# Lecture Notes: A Nanobody Against a Bacterial Nuclease

The target is an SNase-like nuclease from Rhodobacterales.

Target sequence: MVKNCFIIGGRHVRNLVIVLLMGWAPIAAAEDHADNPYERYTAEVIRIIDGDTLEVRVELWPGLTASYSVRVRGIDAPERRGADCEEERAWGEEARQRAERLYDPESLVRLQNVEYDVYSGRVVADVLRWRSDRWLSFADEMIERGMAVEWYPDQDNILWCDLAQATI

Starting nanobody, numbered sequentially along the chain: QVQLVESGGGLVQAGGSLRLSCAASGINFGLYAMAWYRQDPGKQRALVARIIGESVTVYDDSVKGRFTISRDNAKNTVHLQMNSLKPEDTAVYYCNARSIRNGRQYWGQGTQVTVSS

Modelled complex:
Amino acid sequence: MVKNCFIIGGRHVRNLVIVLLMGWAPIAAAEDHADNPYERYTAEVIRIIDGDTLEVRVELWPGLTASYSVRVRGIDAPERRGADCEEERAWGEEARQRAERLYDPESLVRLQNVEYDVYSGRVVADVLRWRSDRWLSFADEMIERGMAVEWYPDQDNILWCDLAQATI
Amino acid sequence: QVQLVESGGGLVQAGGSLRLSCAASGINFGLYAMAWYRQDPGKQRALVARIIGESVTVYDDSVKGRFTISRDNAKNTVHLQMNSLKPEDTAVYYCNARSIRNGRQYWGQGTQVTVSS
């Protein structure tokens, strides 16, 4: 049994050809296809709206710019406006200020996996910044600092006031 | 394994001060709301102070203006500065950590504070 080995035998090319063809196609085609030009944008931060939302400017073409409200994918942050309690409002303002220190106005970010959210009229995306030798994730940085939690639209809403005011 | 270790309790005269400390290990400290609770004999634990995020604080009305909660995320510690102590402040004080991700709690073993007249 030599299937657990990729031994190449010329006399049995028919069997090896079948195995090689099956092994070739899936592996050779499994490259990262994130290089779609509509999957990545460079944007300039205009302002941080709150801990999971920012306004950016994108140059779509030389001399053609657009502004977006970007909802950062995969997190939820405490609300500033419309907070249900003072603790949530204060926490939300702290989250906004932390995000602004990391992603200050006029700095550049990368938007990835950009999707239009018809309900809010906003863009949903991954937001990244370059630092030194690697890309850092807005979502990860906010989670690591306790300013947001992982969250997706198919999950229950985060009850920030319950987290802030929790008793036994 | 998560550990919260309190220190700084003891006996003090009314009007005096104490500083409680809680050292945390086994958690990612920045992802936890930190708090001090007190327990009187025969009663349930009651919140004294909580610190959320970097600086958002909540106090029981009976300690506002006298107690100050603070945290040092670099040292994984939370503190309760207790000033103008009264005999009514006598209790066992517990450090509490609550995950902001899932609400899971951890407790220290408690430290006795006794305020004499």

Every structure and every statement about binding in these notes is computed, not measured at the bench.

## 1. R98I

The change replaces Arg98, in the third CDR loop, with isoleucine. Next to the best design so far, here the starting nanobody, the R98I variant is predicted to bind the target far worse, so the start is kept.

In the start, the binder's Arg98 lies against target Ala166. With isoleucine, the model finds no dependable placement for the loop, so no new contact can be read. The change removes a positive charge and much of the side chain's length and polarity. Losing these probably matters, though packing on one alanine does not fully explain so large a drop.

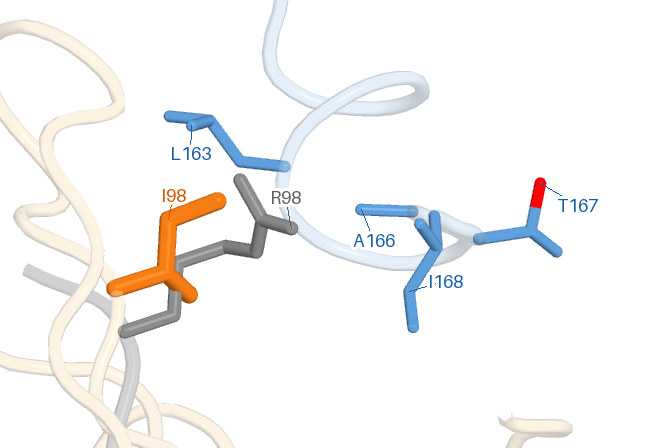
Close-up of R98I, with the old side chain in gray, the new one in orange and target residues, including Ala166 and Ile168, in blue. Dashes in these pictures mark polar contacts in a single prediction; the text follows the consensus of the predictions, so the two can differ.

## 2. I52V

The change trims Ile52, in the second CDR loop, to valine. Binding after I52V is predicted to be stronger, and this variant becomes the best design so far.

Ile52 packs against target Trp91 and Ala164, and Val52 keeps both contacts. Nearby, the binder's Arg50 now also packs on Ala164, while its Arg98 lets go of Ala166. Valine is slightly smaller but just as nonpolar, so a likely reading is that this greasy spot needs a hydrophobic side chain but not the full bulk of isoleucine.

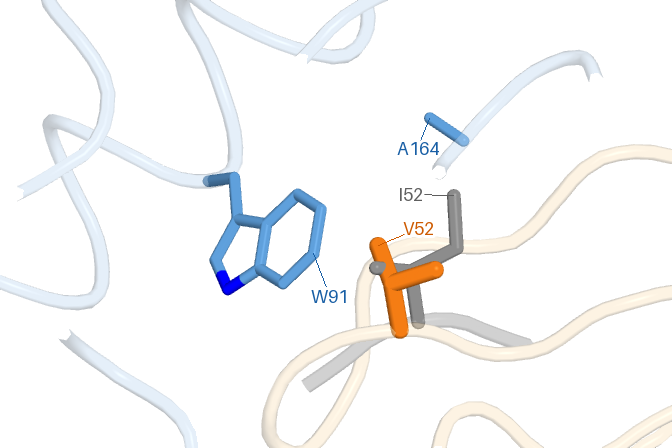
Close-up of I52V beside target residues Trp91 and Ala164.

## 3. V56I and I100V

This variant carries two changes: Val56, in the second CDR loop, becomes isoleucine, and Ile100, in the third, becomes valine. Effect on affinity, V56I with I100V: strongly detrimental, by prediction. The best design so far stays as it was.

Before the changes, Val56 packs on target Ala90 and Trp91, while Ile100 packs on Trp91, Gly146 and Val149. Afterwards neither new side chain has a position the model can vouch for. Both swaps stay hydrophobic, one adding bulk and the other removing it, so a misfit in size is a plausible cause. Because they come together, the loss cannot be assigned to either.

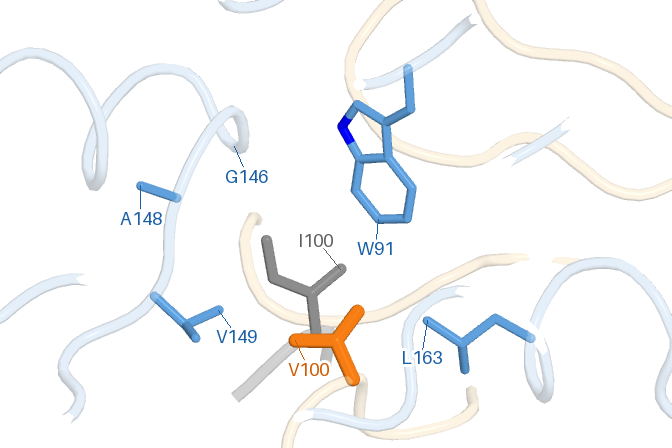
Close-up of I100V, with target residues Trp91, Gly146 and Val149 among those drawn.

## 4. V58Y

The change puts tyrosine in place of Val58, at the end of the second CDR loop. Next to the best design so far, the V58Y variant is predicted to bind the target better, and it is carried forward.

Val58 packs only on target Glu87, whereas Tyr58 packs on Glu87 and Gln165. The surroundings shift too. The binder's Leu47 gains packing on Ala166, and the side chain of Arg50 moves its hydrogen bond from the backbone of Ala166 to that of Leu163. In exchange, a backbone hydrogen bond between the binder's Gly30 and target Gly146 disappears, as does packing of Tyr37 on Ile168. Tyrosine is large, aromatic and partly polar, which probably suits a spot bordered by polar target residues.

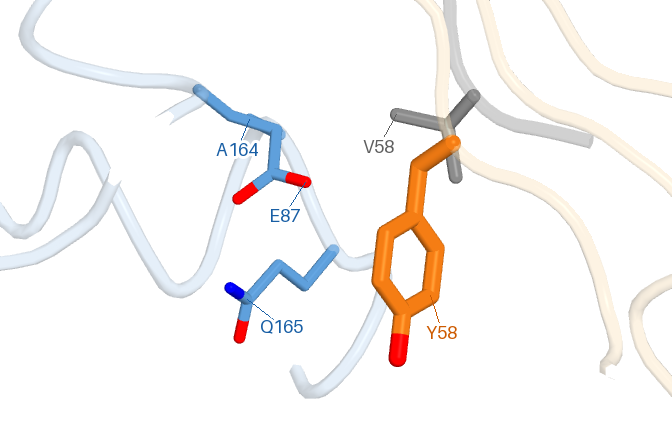
Close-up of V58Y beside target residues Glu87, Ala164 and Gln165.

## 5. I100L

The change swaps Ile100, in the third CDR loop, for leucine. Binding after I100L is predicted to be far weaker, and the best design so far is kept.

Ile100 packs on target Trp91, Gly146 and Val149. Leu100 has no reliable modelled position, so its contacts cannot be compared. Leucine matches isoleucine in size and is similarly nonpolar, so neither property accounts for the loss. The two differ in where the side chain branches, and the site may be sensitive to that shape, but the contacts do not settle it.

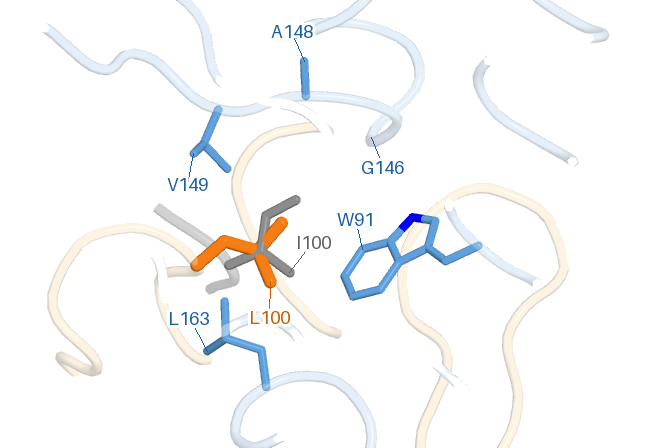
Close-up of I100L, with target residues Trp91, Gly146 and Val149 among those drawn.

## 6. Q105E

The change turns Gln105, late in the third CDR loop, into glutamate. Effect on affinity, Q105E: strongly detrimental, as predicted by the model. The best design so far is unchanged.

Gln105 has no steady contact with the target beforehand, and the model cannot place Glu105 with any certainty. The swap keeps the size but adds a negative charge. With no target residue nearby to explain the effect, the contacts leave this result open.

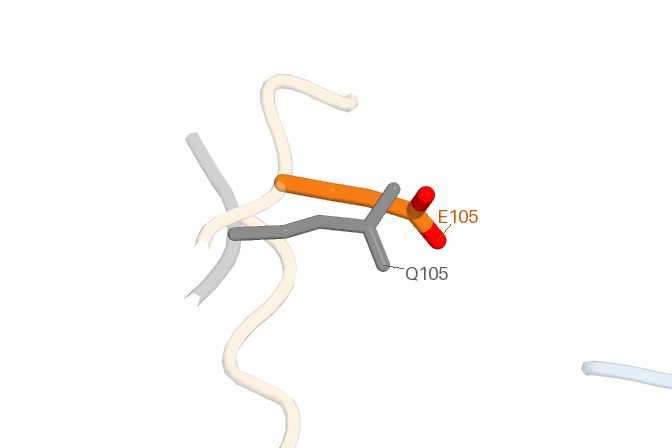
Close-up of Q105E, where no target residue lies close enough to be drawn.

## 7. G30A and Y58Q

Two changes come together here: Gly30, in the first CDR loop, becomes alanine, and Tyr58 becomes glutamine. Next to the best design so far, the G30A and Y58Q variant is predicted to bind the target far worse, and it is set aside.

Gly30 only brushes target Arg145 and Gly146, while Ala30 packs on Arg145. At position 58, tyrosine's packing on Glu87 and Gln165 shrinks to a faint touch on Glu87. The binder's Glu54 gains packing on target Glu94 as Val56 loses it. Glutamine is polar but lacks the aromatic ring, which may explain the thinner contact. How much each change contributes to the loss remains unknown.

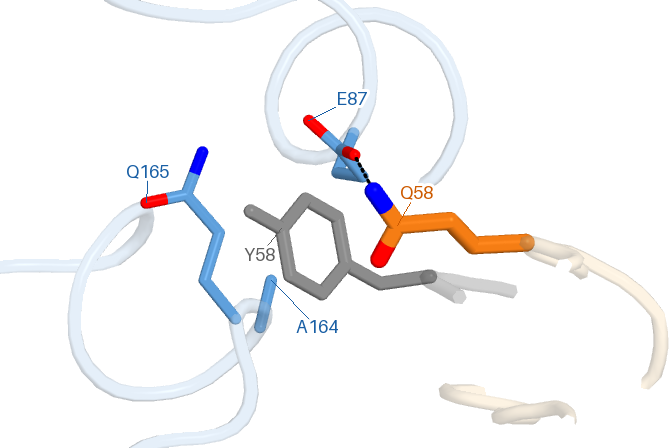
Close-up of Y58Q beside target residues Glu87, Ala164 and Gln165.

## 8. Y58L

The change replaces Tyr58 with leucine. Binding after Y58L is predicted to be weaker, so the best design so far keeps its tyrosine.

Leu58 still packs on target Gln165 but loses Glu87. Around it, Leu47 drops its packing on Ala166, and the side chain of Arg50 hydrogen-bonds to the backbone of Ala166 instead of Leu163. Tyr37 gains packing on Thr167, and contact with Glu94 passes from Val56 to Glu54. Leucine is smaller than tyrosine and wholly nonpolar, so it probably makes a poorer partner for the charged Glu87.

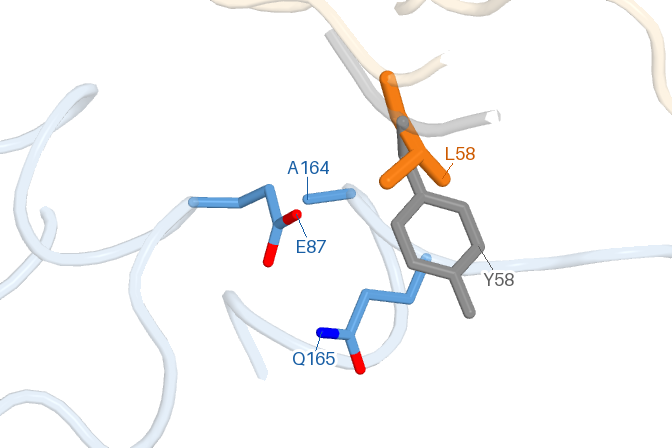
Close-up of Y58L beside target residues Glu87, Ala164 and Gln165.

## 9. G53N

The change gives Gly53, in the second CDR loop, an asparagine side chain. Effect on affinity, G53N: predicted to be strongly detrimental. The best design so far stands.

Gly53 lies close to target Trp91, Glu94 and Met147 but touches them only lightly. Asn53 cannot be positioned with confidence. Glycine has no side chain, so the likeliest problem is the added bulk where the two proteins already run close together.

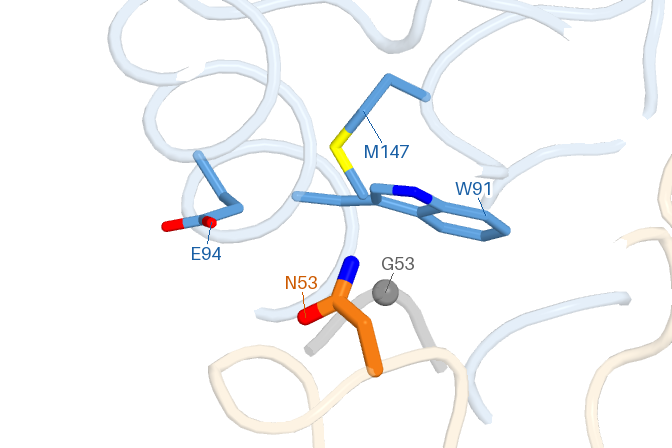
Close-up of G53N beside target residues Trp91, Glu94 and Met147.

## 10. L31F and G53A

This variant pairs a change of Leu31, in the first CDR loop, to phenylalanine with a change of Gly53 to alanine. Next to the best design so far, the L31F and G53A variant is predicted to bind the target far worse, and it is not kept.

Leu31 packs on target Glu144, and Gly53 grazes Trp91, Glu94 and Met147. Neither replacement settles into a trustworthy position. Both add bulk, and phenylalanine also sets a large nonpolar ring near a charged residue. Either could do harm, and the pair does not show which one does.

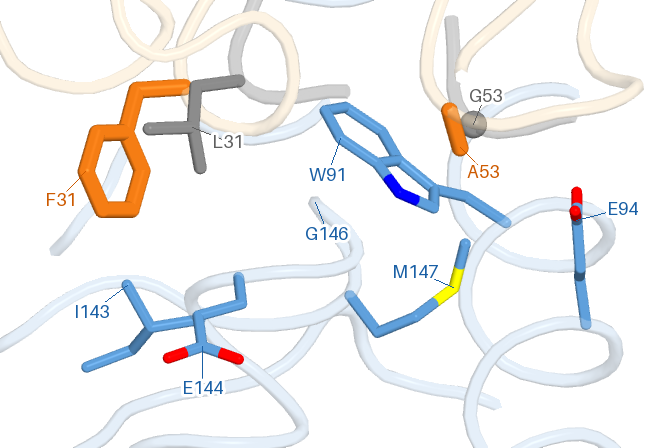
Close-up of L31F and G53A, with target residues Trp91, Glu94, Glu144 and Met147 among those drawn.

## 11. E54N

The change replaces Glu54, in the second CDR loop, with asparagine. Binding after E54N is predicted to be far weaker, and the best design so far remains in place.

Glu54 forms a salt bridge with the target's Arg98 and packs on Met147, while its backbone hydrogen-bonds to Glu94. It also sits near the like charge of Glu94. For Asn54 the model offers no firm arrangement. Asparagine is neutral and cannot form the salt bridge, whose loss probably outweighs any relief from the repulsion by Glu94.

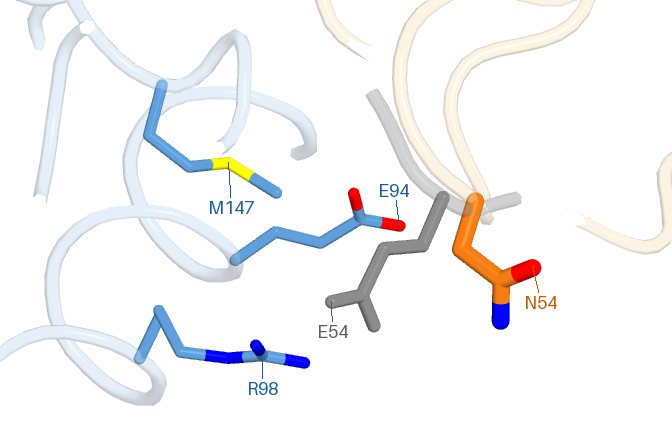
Close-up of E54N, laid onto the earlier design's pose, beside target residues Glu94, Arg98 and Met147.

## 12. L31T and R101K

Two changes arrive together: Leu31 becomes threonine, and Arg101, in the third CDR loop, becomes lysine. Effect on affinity, L31T with R101K: beneficial, by prediction. This variant becomes the best design so far.

Thr31 keeps the packing on target Glu144 that Leu31 had. Arg101 only skims Ile143 and Val149, whereas Lys101 packs on Ile143. Threonine is smaller and more polar than leucine, which probably suits a charged neighbor, and lysine retains the positive charge. The gain belongs to the pair, since neither change is seen alone.

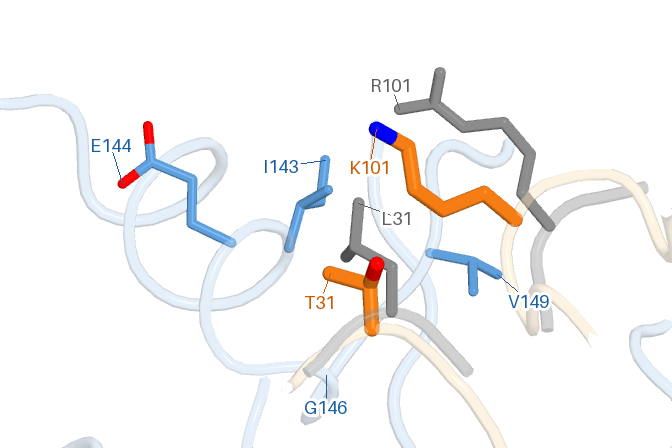
Close-up of L31T and R101K beside target residues Ile143, Glu144, Gly146 and Val149.

## 13. G53T and Y58F

Here Gly53 becomes threonine and Tyr58 becomes phenylalanine. Next to the best design so far, the G53T and Y58F variant is predicted to bind the target far worse, so neither change is carried forward.

Gly53 lightly touches target Trp91, Glu94 and Met147, and Tyr58 packs on Glu87 and Gln165. Both new side chains lack a well-defined modelled position. Thr53 adds bulk at a tight spot, while Phe58 keeps the ring but loses the polar hydroxyl. The bulk at 53 may be enough by itself, as G53N suggests, so this pair says little about phenylalanine.

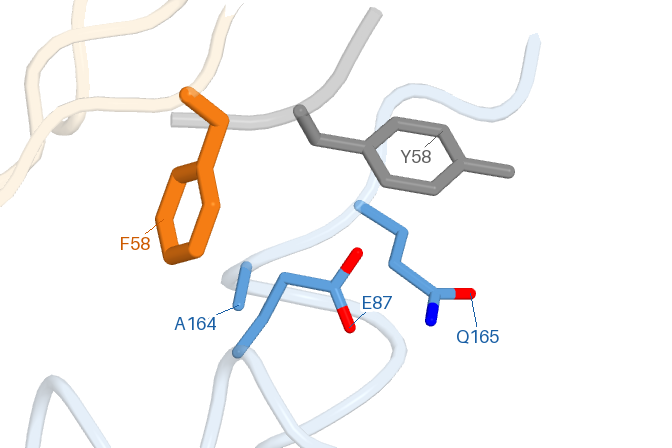
Close-up of Y58F beside target residues Glu87, Ala164 and Gln165.

## 14. Y58R

The change sets arginine at position 58. Binding after Y58R is predicted to be weaker, and the best design so far holds.

Arg58 just grazes target Glu87 and loses Gln165. The binder's Leu47 gives up Ala166, and Arg50 loses both its hydrogen bond to the backbone of Leu163 and its packing on Ala166. New contacts form as Ala33 packs on Ala164, and Tyr37 packs on Ala166 and hydrogen-bonds to its backbone. Opposite charges might be expected to draw Arg58 to Glu87, yet no salt bridge appears. Charge alone probably does not replace the aromatic ring.

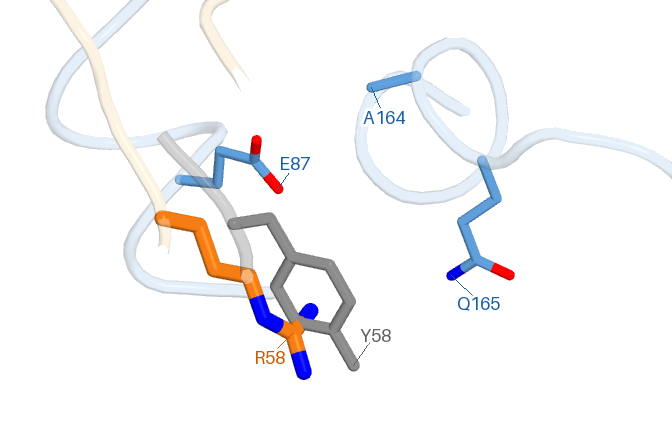
Close-up of Y58R beside target residues Glu87, Ala164 and Gln165.

## 15. Y58I

The change puts isoleucine at position 58. Effect on affinity, Y58I: detrimental, the model predicts. The best design so far is retained.

Ile58 packs on target Glu87 but no longer reaches Gln165. Gly30 regains its backbone hydrogen bond with Gly146, and Tyr37 packs on Thr167 and Ile168. Against that, Val56 loses Glu87, Leu47 loses Ala166, and Arg50 loses its bond to the backbone of Leu163. The last two losses also accompany leucine and arginine here. Isoleucine is probably too small and too nonpolar to do tyrosine's work.

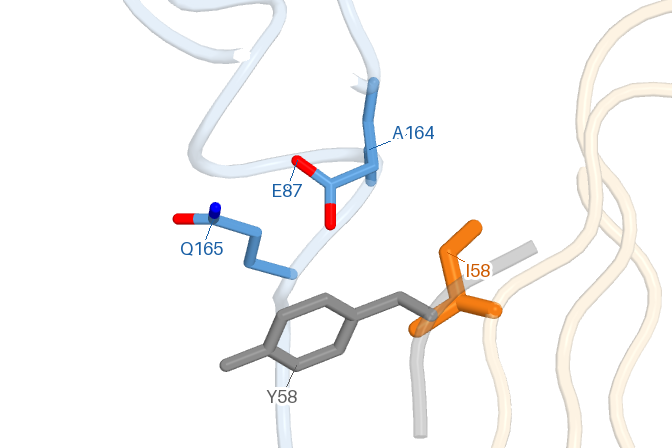
Close-up of Y58I beside target residues Glu87, Ala164 and Gln165.

## The final design

The overall best is the L31T and R101K variant, which also carries I52V and V58Y. It is predicted to bind far better than the starting nanobody.

Final sequence: QVQLVESGGGLVQAGGSLRLSCAASGINFGTYAMAWYRQDPGKQRALVARIVGESVTYYDDSVKGRFTISRDNAKNTVHLQMNSLKPEDTAVYYCNARSIKNGRQYWGQGTQVTVSS

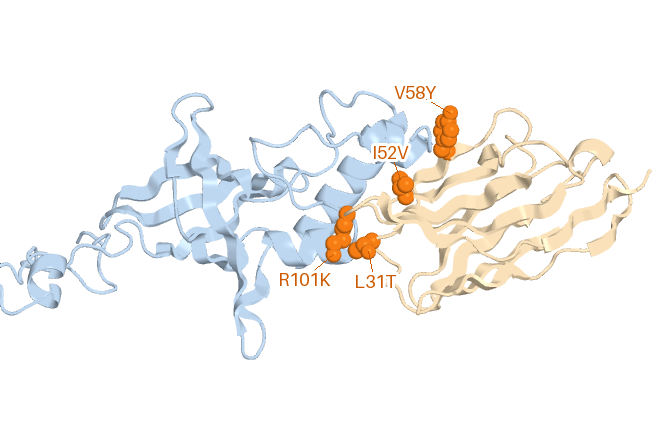
The whole final complex, with the target in pale blue, the binder in pale orange and the side chains that differ from the start as orange spheres.

## What this target wants from a binder

The predictions favor a second CDR loop that combines hydrophobic packing with one well-placed negative charge. Position 52 wants a modest nonpolar side chain, valine over isoleucine, against Trp91 and Ala164. Position 54 wants glutamate, to pair with the target's Arg98. Position 53 is best left as glycine: asparagine fails there alone, and alanine and threonine fail in pairs. Position 58 favors tyrosine, which packs on both Glu87 and Gln165. Valine, leucine, isoleucine and arginine all look weaker there, while glutamine and phenylalanine are tested only alongside other changes.

In the third CDR loop, position 100 favors isoleucine, on Trp91, Gly146 and Val149. Leucine fails, and valine fails alongside V56I. Arginine is preferred to isoleucine at position 98, where in the final model it packs on Ile168 and hydrogen-bonds to its backbone. Threonine at 31 and lysine at 101 help as a pair, near Glu144 and Ile143.

Arg50 and Ser55 also hydrogen-bond to the target in the final model, but neither is varied, so their importance is untested. What to avoid is added bulk at 53, loss of charge at 54 or 98, and a new negative charge at 105, even though the contacts leave that last effect unexplained.